The starting design is a nanobody that lies across a helical face of its target, a bacterial DUF3158 family protein.

Target sequence: MFRQYRDIFERIENVREDIRKTIFMREQLIETFNQSLGGLRLSMRLRKRSGGLLAWRNIATRSSKQRDYDLLHYRDDLGRLPQTVRNQLLQFDKQRILLNLNWSMLQHESKQLNQAAKKIEANTTVIEPMLS

Starting nanobody: QVKLQQSGGGLVQPGGSLRLSCAASESVLGEAVLGWYRQAPGNQRELVATIFLDGLTTYADSVKGRFTISRDNAKNTVYLQMNNLEPGDTAVYYCNLKIVDRGGGPRNYWGQGTQVTVSS

Folding the sequences together gives this model.
């Protein structure tokens, strides 16, 4: 609950720390995928146009129109893989979804906090001199 | 500052088992990427196993099905269970903790290393 103007800045700092953690975990997830499953025709990458979300990409597809980053879009390719590899892909996909959720929530909260702070500061700057 | 204290290891015959332990000085395992690395003489340090926040584990191809990484957050300890050991598993094993420190950037913390020797 925000009771005072300074509570916004405290929350902004906490959000910044959580963003740094999320960025690090995304980088580690991609690196771990490349080290353990990097020989697959599927890869995981950040897509900056989608707000920096982790997405699946079929490396064999060169079309820029490939925009479905859901793992199930590649289910025919999955069916050709050993069960242990499919299970690993599922676990990577769960982590991808959770990190994307955290990223999206943090970006939205950061935006809301900054907007609130700007409104309070702008109105205070105009009105406070009027009171004296 | 996270300090990592390793235990376990030693000499074992082929086909044997060992369990490595790595205790963290702080309660941070729930916020970190944990791993085990190994280095044989003359070789580069290589990743053996990783465990992520939600329990995602990965393994190098050479150890899949034989090694298991696990953690006990209550004991602040990460483990590597090594079964069916082979002479090629002979190396110094290092635990690793990767975390973003508050107010800082990414940090790697390393254990002191423990020798595992599989003599044929």
């Amino acid at each position: 609950m925000f009771r005072q103007y300074r509570d916004i800045f405290e929350r902004i700092e906490n959000v910044r720390e959580d963003i740094r953690k999320t960025i690090f975990m995304r980088e580690q997830l991609i690196e771990t995928f490349n080290q353990s499953l990097g020989g697959l025709r599927l890869s995981m990458r950040l897509r900056k146009r989608s707000g920096g979300l982790l997405a699946w990409r079929n490396i064999a597809t060169r079309s820029s129109k490939q925009r479905d980053y859901d793992l199930l879009h590649y289910r025919d390719d999955l069916g050709r893989l050993p069960q242990t590899v499919r299970n690993q892909l599922l676990q990577f996909d769960k982590q991808r979804i959770l990190l994307n959720l955290n990223w999206s929530m943090l970006q939205h909260e950061s935006k809301q906090l900054n907007q609130a702070a700007k409104k309070i500061e702008a109105n205070t700057t105009v009105i406070e001199p009027m009171l004296s | 500052q996270v300090k990592l204290q390793q235990s376990g290891g030693g000499l074992v015959q082929p086909g044997g088992s060992l369990r490595l332990s790595c205790a963290a000085s702080e309660s941070v395992l729930g916020e970190a990427v944990l791993g085990w690395y190994r280095q044989a003489p003359g070789n580069q340090r290589e990743l053996v196993a990783t465990i992520f926040l939600d329990g995602l584990t990965t393994y190098a191809d050479s150890v899949k099905g034989r090694f298991t990484i696990s953690r006990d957050n209550a004991k602040n300890t990460v483990y590597l269970q090594m079964n069916n050991l082979e002479p090629g598993d002979t190396a110094v094993y290092y635990c690793n903790l990767k975390i973003v420190d508050r107010g800082g950037g990414p940090r790697n913390y390393w254990g002191q290393g423990t020798q595992v020797t599989v003599s044929s």

Every structure and change in binding here is a computer prediction, not a measurement. Residues are numbered sequentially along each chain, without an antibody numbering scheme.

The binder's CDR2 loop sets F52, L53, L56 and T58 against a patch that includes target M25, L29, T32 and F92. Its CDR3 loop gathers K98, V100 and P106 around target F24, then reaches toward target N14 and E17. In CDR1, binder E31 forms a salt bridge with target K21. The target has its own E31, so watch which chain is meant.

The first variant makes two CDR2 mutations, D54N and T58H. D54 grazes target Q95 and L98, while T58 rests on target T32, S36 and F92. Predicted affinity is about unchanged, and the starting design remains the incumbent. N54 hydrogen-bonds to target Q95, and H58 trades target S36 for Q91. Contacts come and go elsewhere too, and may simply cancel.

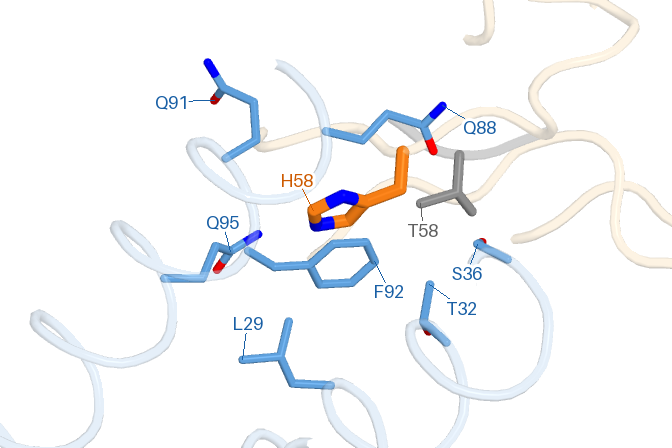
T58H, with the old side chain gray, the new one orange, and target residues including T32, S36 and F92 blue. Throughout, dashed lines are the polar contacts of just the one model drawn; some don't hold up in repeat predictions, and the text doesn't count them.

In CDR3, I99V, G103D and G104V come together. I99 brushes target F24, the G103 backbone hydrogen-bonds to target E17, and G104 skims target R20. According to the prediction, the binder becomes worse at holding the target. It cannot be placed reliably, so its new contacts are unknown. The loop may need backbone angles that glycine reaches most easily.

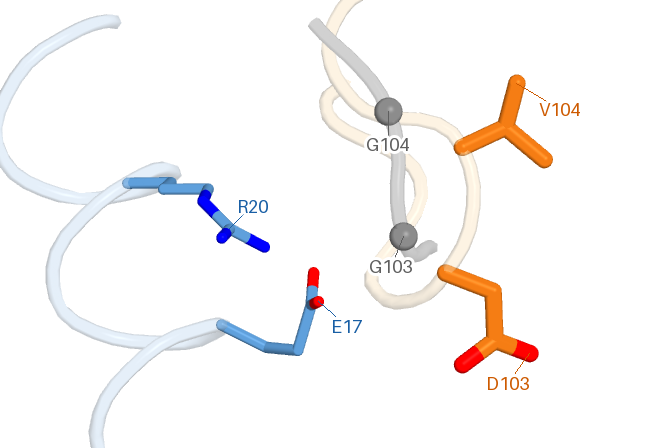
G103D and G104V, overlaid on the earlier pose near target E17 and R20.

K98G, V100Y and R102Q alter binder residues that touch target F24, target K21 and F24, and target N14, respectively. They leave the modelled hold looser than the incumbent's, with no dependable pose. Losing the lysine could uncover target F24, though any of the mutations might be responsible.

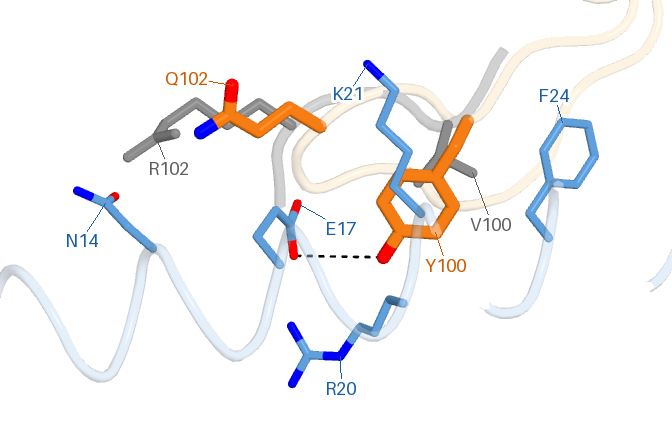
V100Y and R102Q beside target N14, E17, K21 and F24.

Next come V100I, R102N and P106I. Binder V100 and P106 both lean on target F24, and R102 hydrogen-bonds to target N14. With these mutations, recognition is expected to deteriorate sharply. The placement is too uncertain for contacts to explain why.

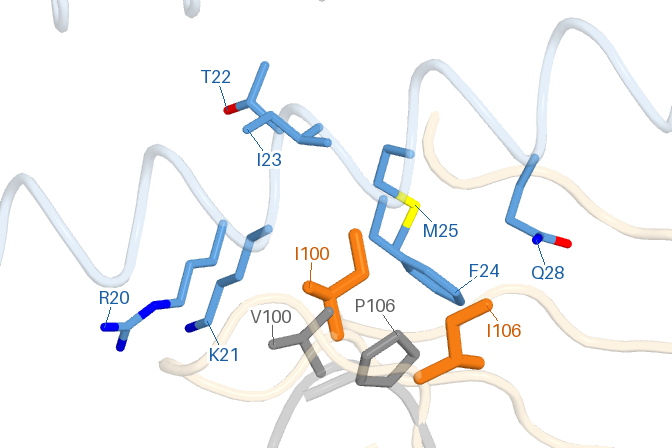
V100I and P106I, superimposed on the earlier pose around target K21 and F24.

R102K and G103T change the CDR3 residues that hydrogen-bond to target N14 and E17. Edited this way, the nanobody is predicted to bind less strongly. No clear pose emerges. Lysine preserves the positive charge, so the cost may lie in losing arginine's shape or glycine's flexibility.

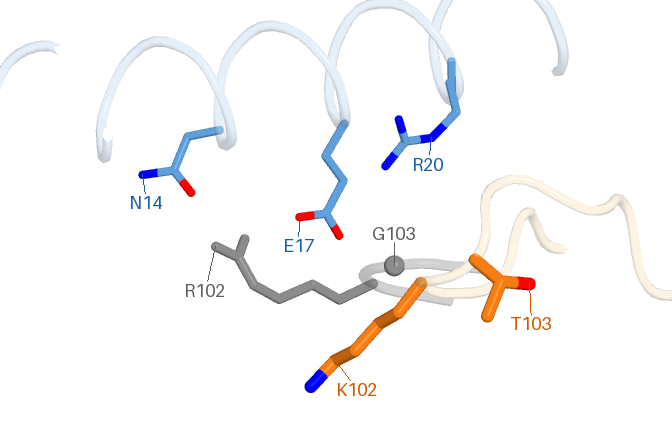
R102K and G103T near target N14, E17 and R20.

E31G and L56F act on separate loops. Binder E31 pairs with target K21, while L56 in CDR2 sits against target Q91, F92 and Q95. Computed affinity improves, and this variant becomes the incumbent. G31 makes no steady contact, F56 keeps the leucine's partners, and binder K98 gains a salt bridge to target E31. A broader nonpolar ring plausibly suits target F92, although neither mutation is tested alone.

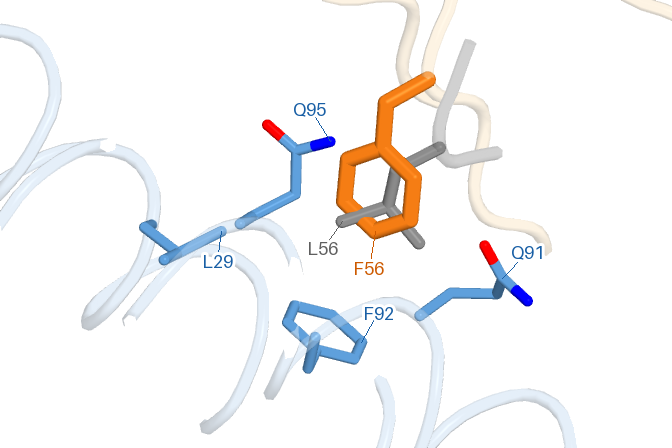
L56F among target L29, Q91, F92 and Q95.

K98W and G104W put tryptophans into CDR3. K98 now touches target F24 and pairs with target E31, while G104 only just reaches target R20. The prediction makes this binder far worse at holding the target, and its position is unresolved. Tryptophan cannot form the salt bridge, and the added bulk may distort the loop.

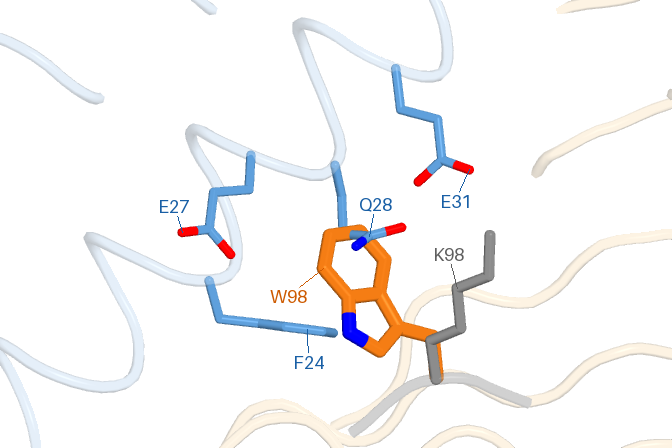
K98W, laid onto the earlier pose beside target F24, Q28 and E31.

Another CDR3 variant combines I99R and R102P. I99 lightly touches target F24, and R102 now lies against target E17. The predicted hold is looser. R99 and P102 only graze those partners, while binder K98 loses its salt bridge, V33 leaves target F24 and V100 leaves target K21. Such scattered losses suggest a shift in how the loop sits.

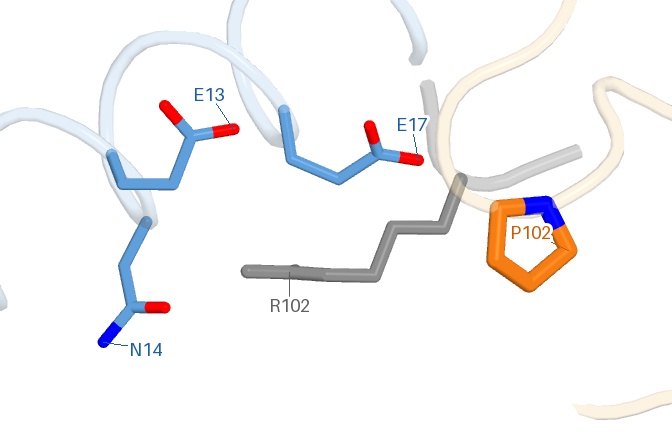
R102P near target E13, N14 and E17.

F56H and R102H introduce histidines where the binder meets target Q91, F92 and Q95 through CDR2, and target E17 through CDR3. Recognition is predicted to deteriorate greatly. There is no trustworthy pose to inspect, but histidine, polar and mostly uncharged, may replace neither a greasy ring nor a positive charge well.

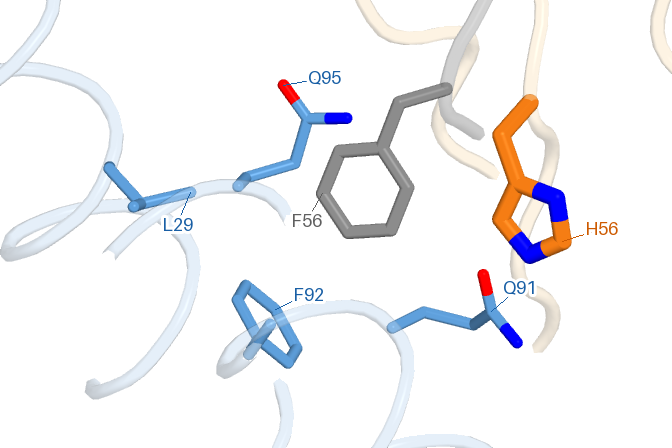
F56H beside target L29, Q91, F92 and Q95.

V100M, D101P and P106I rework CDR3. V100 contacts target K21 and F24, D101 skims target E17, and P106 rests on target F24. The edited nanobody is expected to bind more strongly, and all three mutations carry forward. M100 keeps target F24 and adds a backbone hydrogen bond to target R20, which P101 brushes. I106 spans target F24 and E27, and binder L53 gains target K21 and F24. Flexible methionine beside rigid proline may settle the loop. P106I also appears in an earlier, much poorer variant, so its company seems to matter.

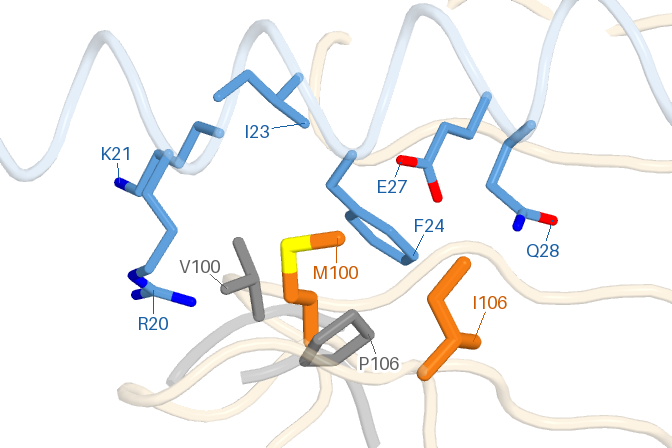
V100M and P106I around target R20, F24 and E27.

F52Q changes a CDR2 ring lying on target Q28, L29 and T32, and K98L changes a CDR3 neighbor of target F24. Predicted affinity falls steeply, with no reliable binding arrangement. A polar amide probably covers target L29 poorly, and leucine offers no charge to nearby target E31.

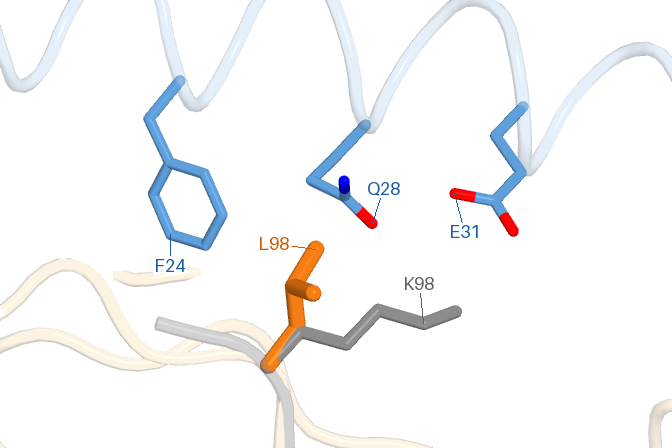
K98L, overlaid on the earlier pose near target F24, Q28 and E31.

G31E returns glutamate to CDR1, alongside T58Y in CDR2. G31 hardly reaches target F24, and T58 contacts target T32 and F92. According to the prediction, the binder is better at holding the target, making this the new incumbent. Binder E31 forms a salt bridge, this time with target R20, and Y58 covers target T32, S36 and F92. Binder D54 also gains a hydrogen bond to target Q95. The charge pair and the larger ring could both contribute.

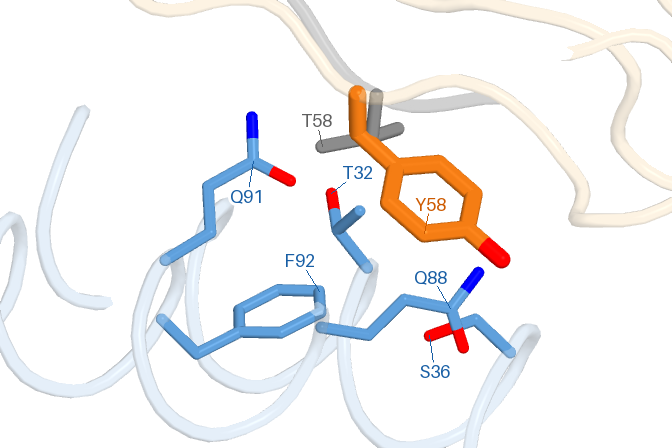
T58Y among target T32, S36, Q88 and F92.

F52L and F56Y change two CDR2 phenylalanines. F52 sits on target M25, Q28 and L29, and F56 on target L29, F92 and Q95. The pair leaves the modelled hold much looser. L52 loses target M25, while Y56 gives up target L29 and F92 and touches Q91 and Q95. Reduced contact with nonpolar side chains is a likely cause.

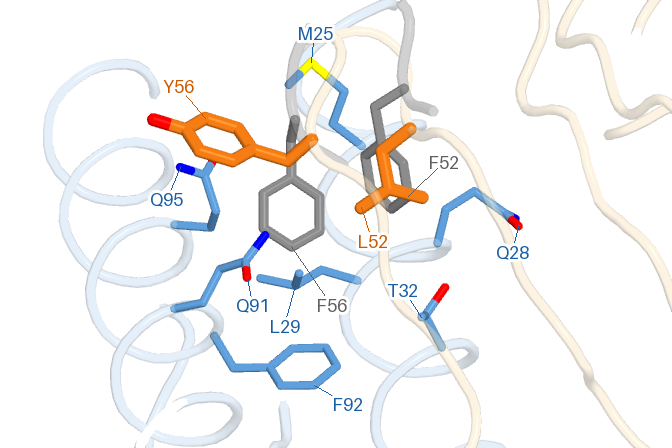
F52L and F56Y against target M25, L29, F92 and Q95.

F52L appears again, now with A32S and I106F. Binder A32 grazes target F24, I106 presses against it, and F52 covers target M25, Q28 and L29. Computed recognition deteriorates severely. L52 keeps only target L29, S32 has no steady partner, and F106 stays on target F24. Binder E31 and R102 lose their salt bridge and packing, respectively, with target R20. Both leucine variants hint that position 52 needs the ring's reach, though neither isolates it.

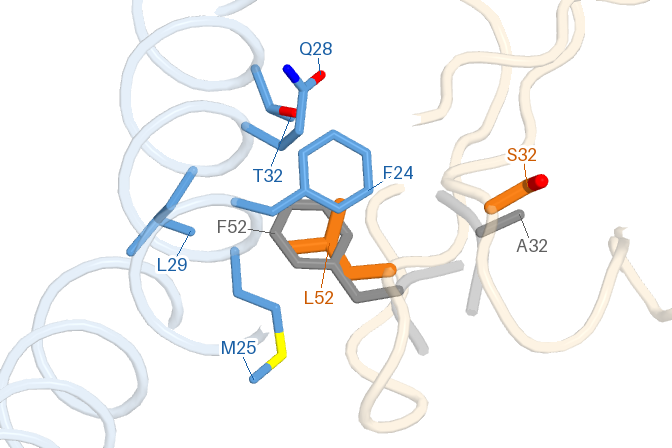
F52L and A32S near target F24, M25, Q28 and L29.

Y58T, M100P and I106T span CDR2 and CDR3. Y58 covers target T32, S36 and F92, M100 engages target R20 and F24, and I106 also meets F24. This nanobody is predicted to bind less strongly. T58 loses target S36, and P100 and T106 touch only target F24. The backbone hydrogen bond and salt bridge to target R20 both disappear, which may account for part of the decline.

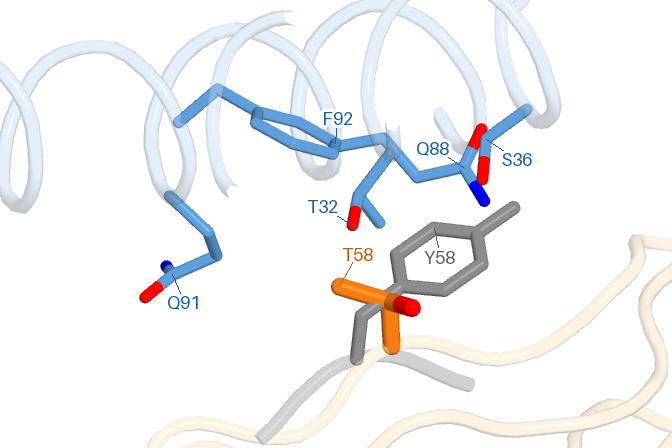
Y58T beside target T32, S36 and F92.

The next mutations are D54M, I99L and I106M. Binder D54 touches target M25 and hydrogen-bonds to target Q95, while I106 and, faintly, I99 meet target F24. Expected affinity is reduced. The new side chains keep those nonpolar contacts, but M54 lacks the hydrogen bond and binder E31 loses its salt bridge. The polar losses seem to go uncompensated.

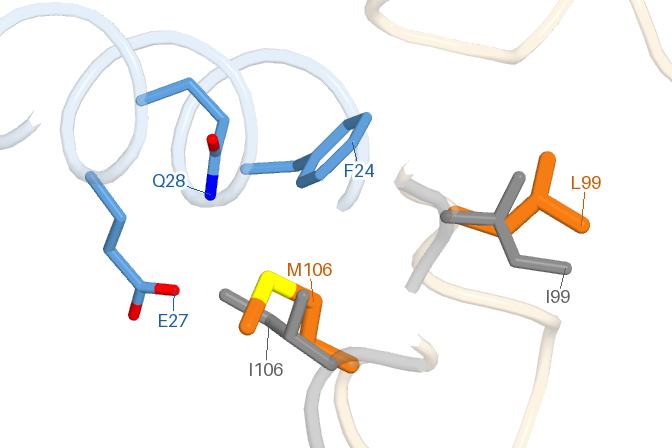
I106M and I99L near target F24, E27 and Q28.

V33Y and K98Y put tyrosines in CDR1 and CDR3. V33 contacts target F24 and Q28, and K98 lies along target F24 while pairing with target E31. The prediction has the binder far worse at holding the target. Both tyrosines keep those partners, but Y98 makes a hydrogen bond in place of the salt bridge. Binder Y37 and D54 lose hydrogen bonds and F56 leaves target L29, so despite some new contacts, the bulk may be nudging the binder out of place.

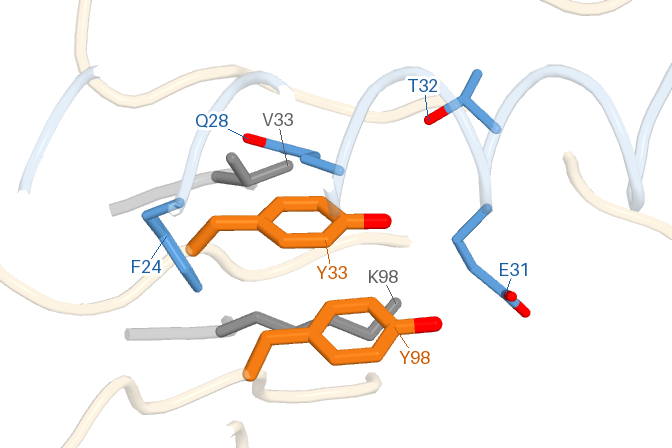
V33Y and K98Y against target F24, Q28, E31 and T32.

P101Y and I106Y replace a CDR3 proline that skims target R20 and an isoleucine resting on target F24. They leave the predicted hold looser. Y101 finds no steady partner, while Y106 touches target F24 and Q28 and hydrogen-bonds to target E31. Binder E31 and K98 lose their salt bridges, and M100 its backbone hydrogen bond. Y106 may compete with K98, and removing proline may loosen the loop.

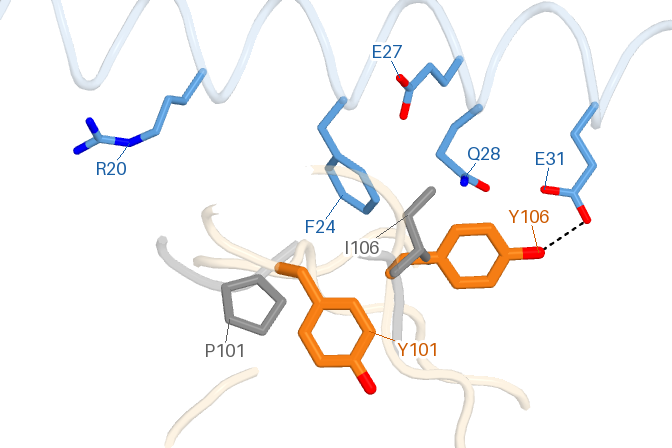
I106Y and P101Y around target R20, F24, Q28 and E31.

The best design overall is the incumbent established by G31E and T58Y: QVKLQQSGGGLVQPGGSLRLSCAASESVLGEAVLGWYRQAPGNQRELVATIFLDGFTYYADSVKGRFTISRDNAKNTVYLQMNNLEPGDTAVYYCNLKIMPRGGGIRNYWGQGTQVTVSS

It differs from the start by L56F, T58Y, V100M, D101P and P106I. Its predicted binding is far better than the starting design's, with moderate confidence in the modelled interface.

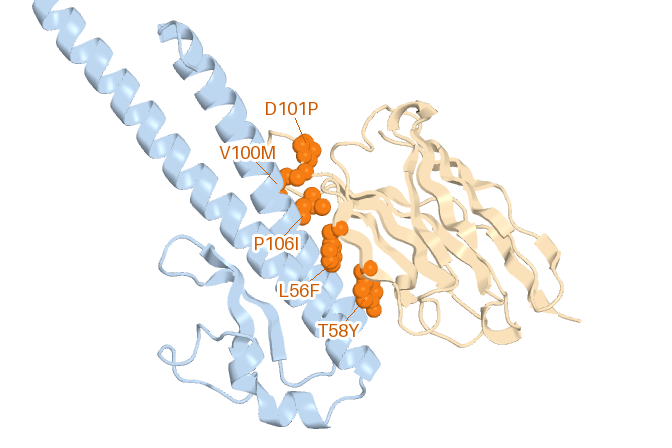
The final complex, with the target pale blue, the binder pale orange, and side chains that differ from the start as orange spheres.

For this target, the predictions favor aromatic CDR2 side chains, F52, F56 and Y58, over the patch formed by target M25, L29, T32 and F92. Around target F24 they favor nonaromatic, hydrophobic ones: binder V33, L53, M100 and I106, with P101 perhaps shaping the loop. Polar partners complete the fit. Binder E31 pairs with target R20, binder K98 with target E31 and binder R102 with target E17, while binder D54 hydrogen-bonds to target Q95.

The predictions disfavor every variant that replaces binder F52, K98, R102 or the glycines at 103 and 104. The same goes for those with a polar ring at 56 or an aromatic at 33, 100 or 106. Because the mutations come in groups, these are patterns rather than verdicts on single residues. Together they favor covering the target's nonpolar surface while keeping the surrounding salt bridges intact.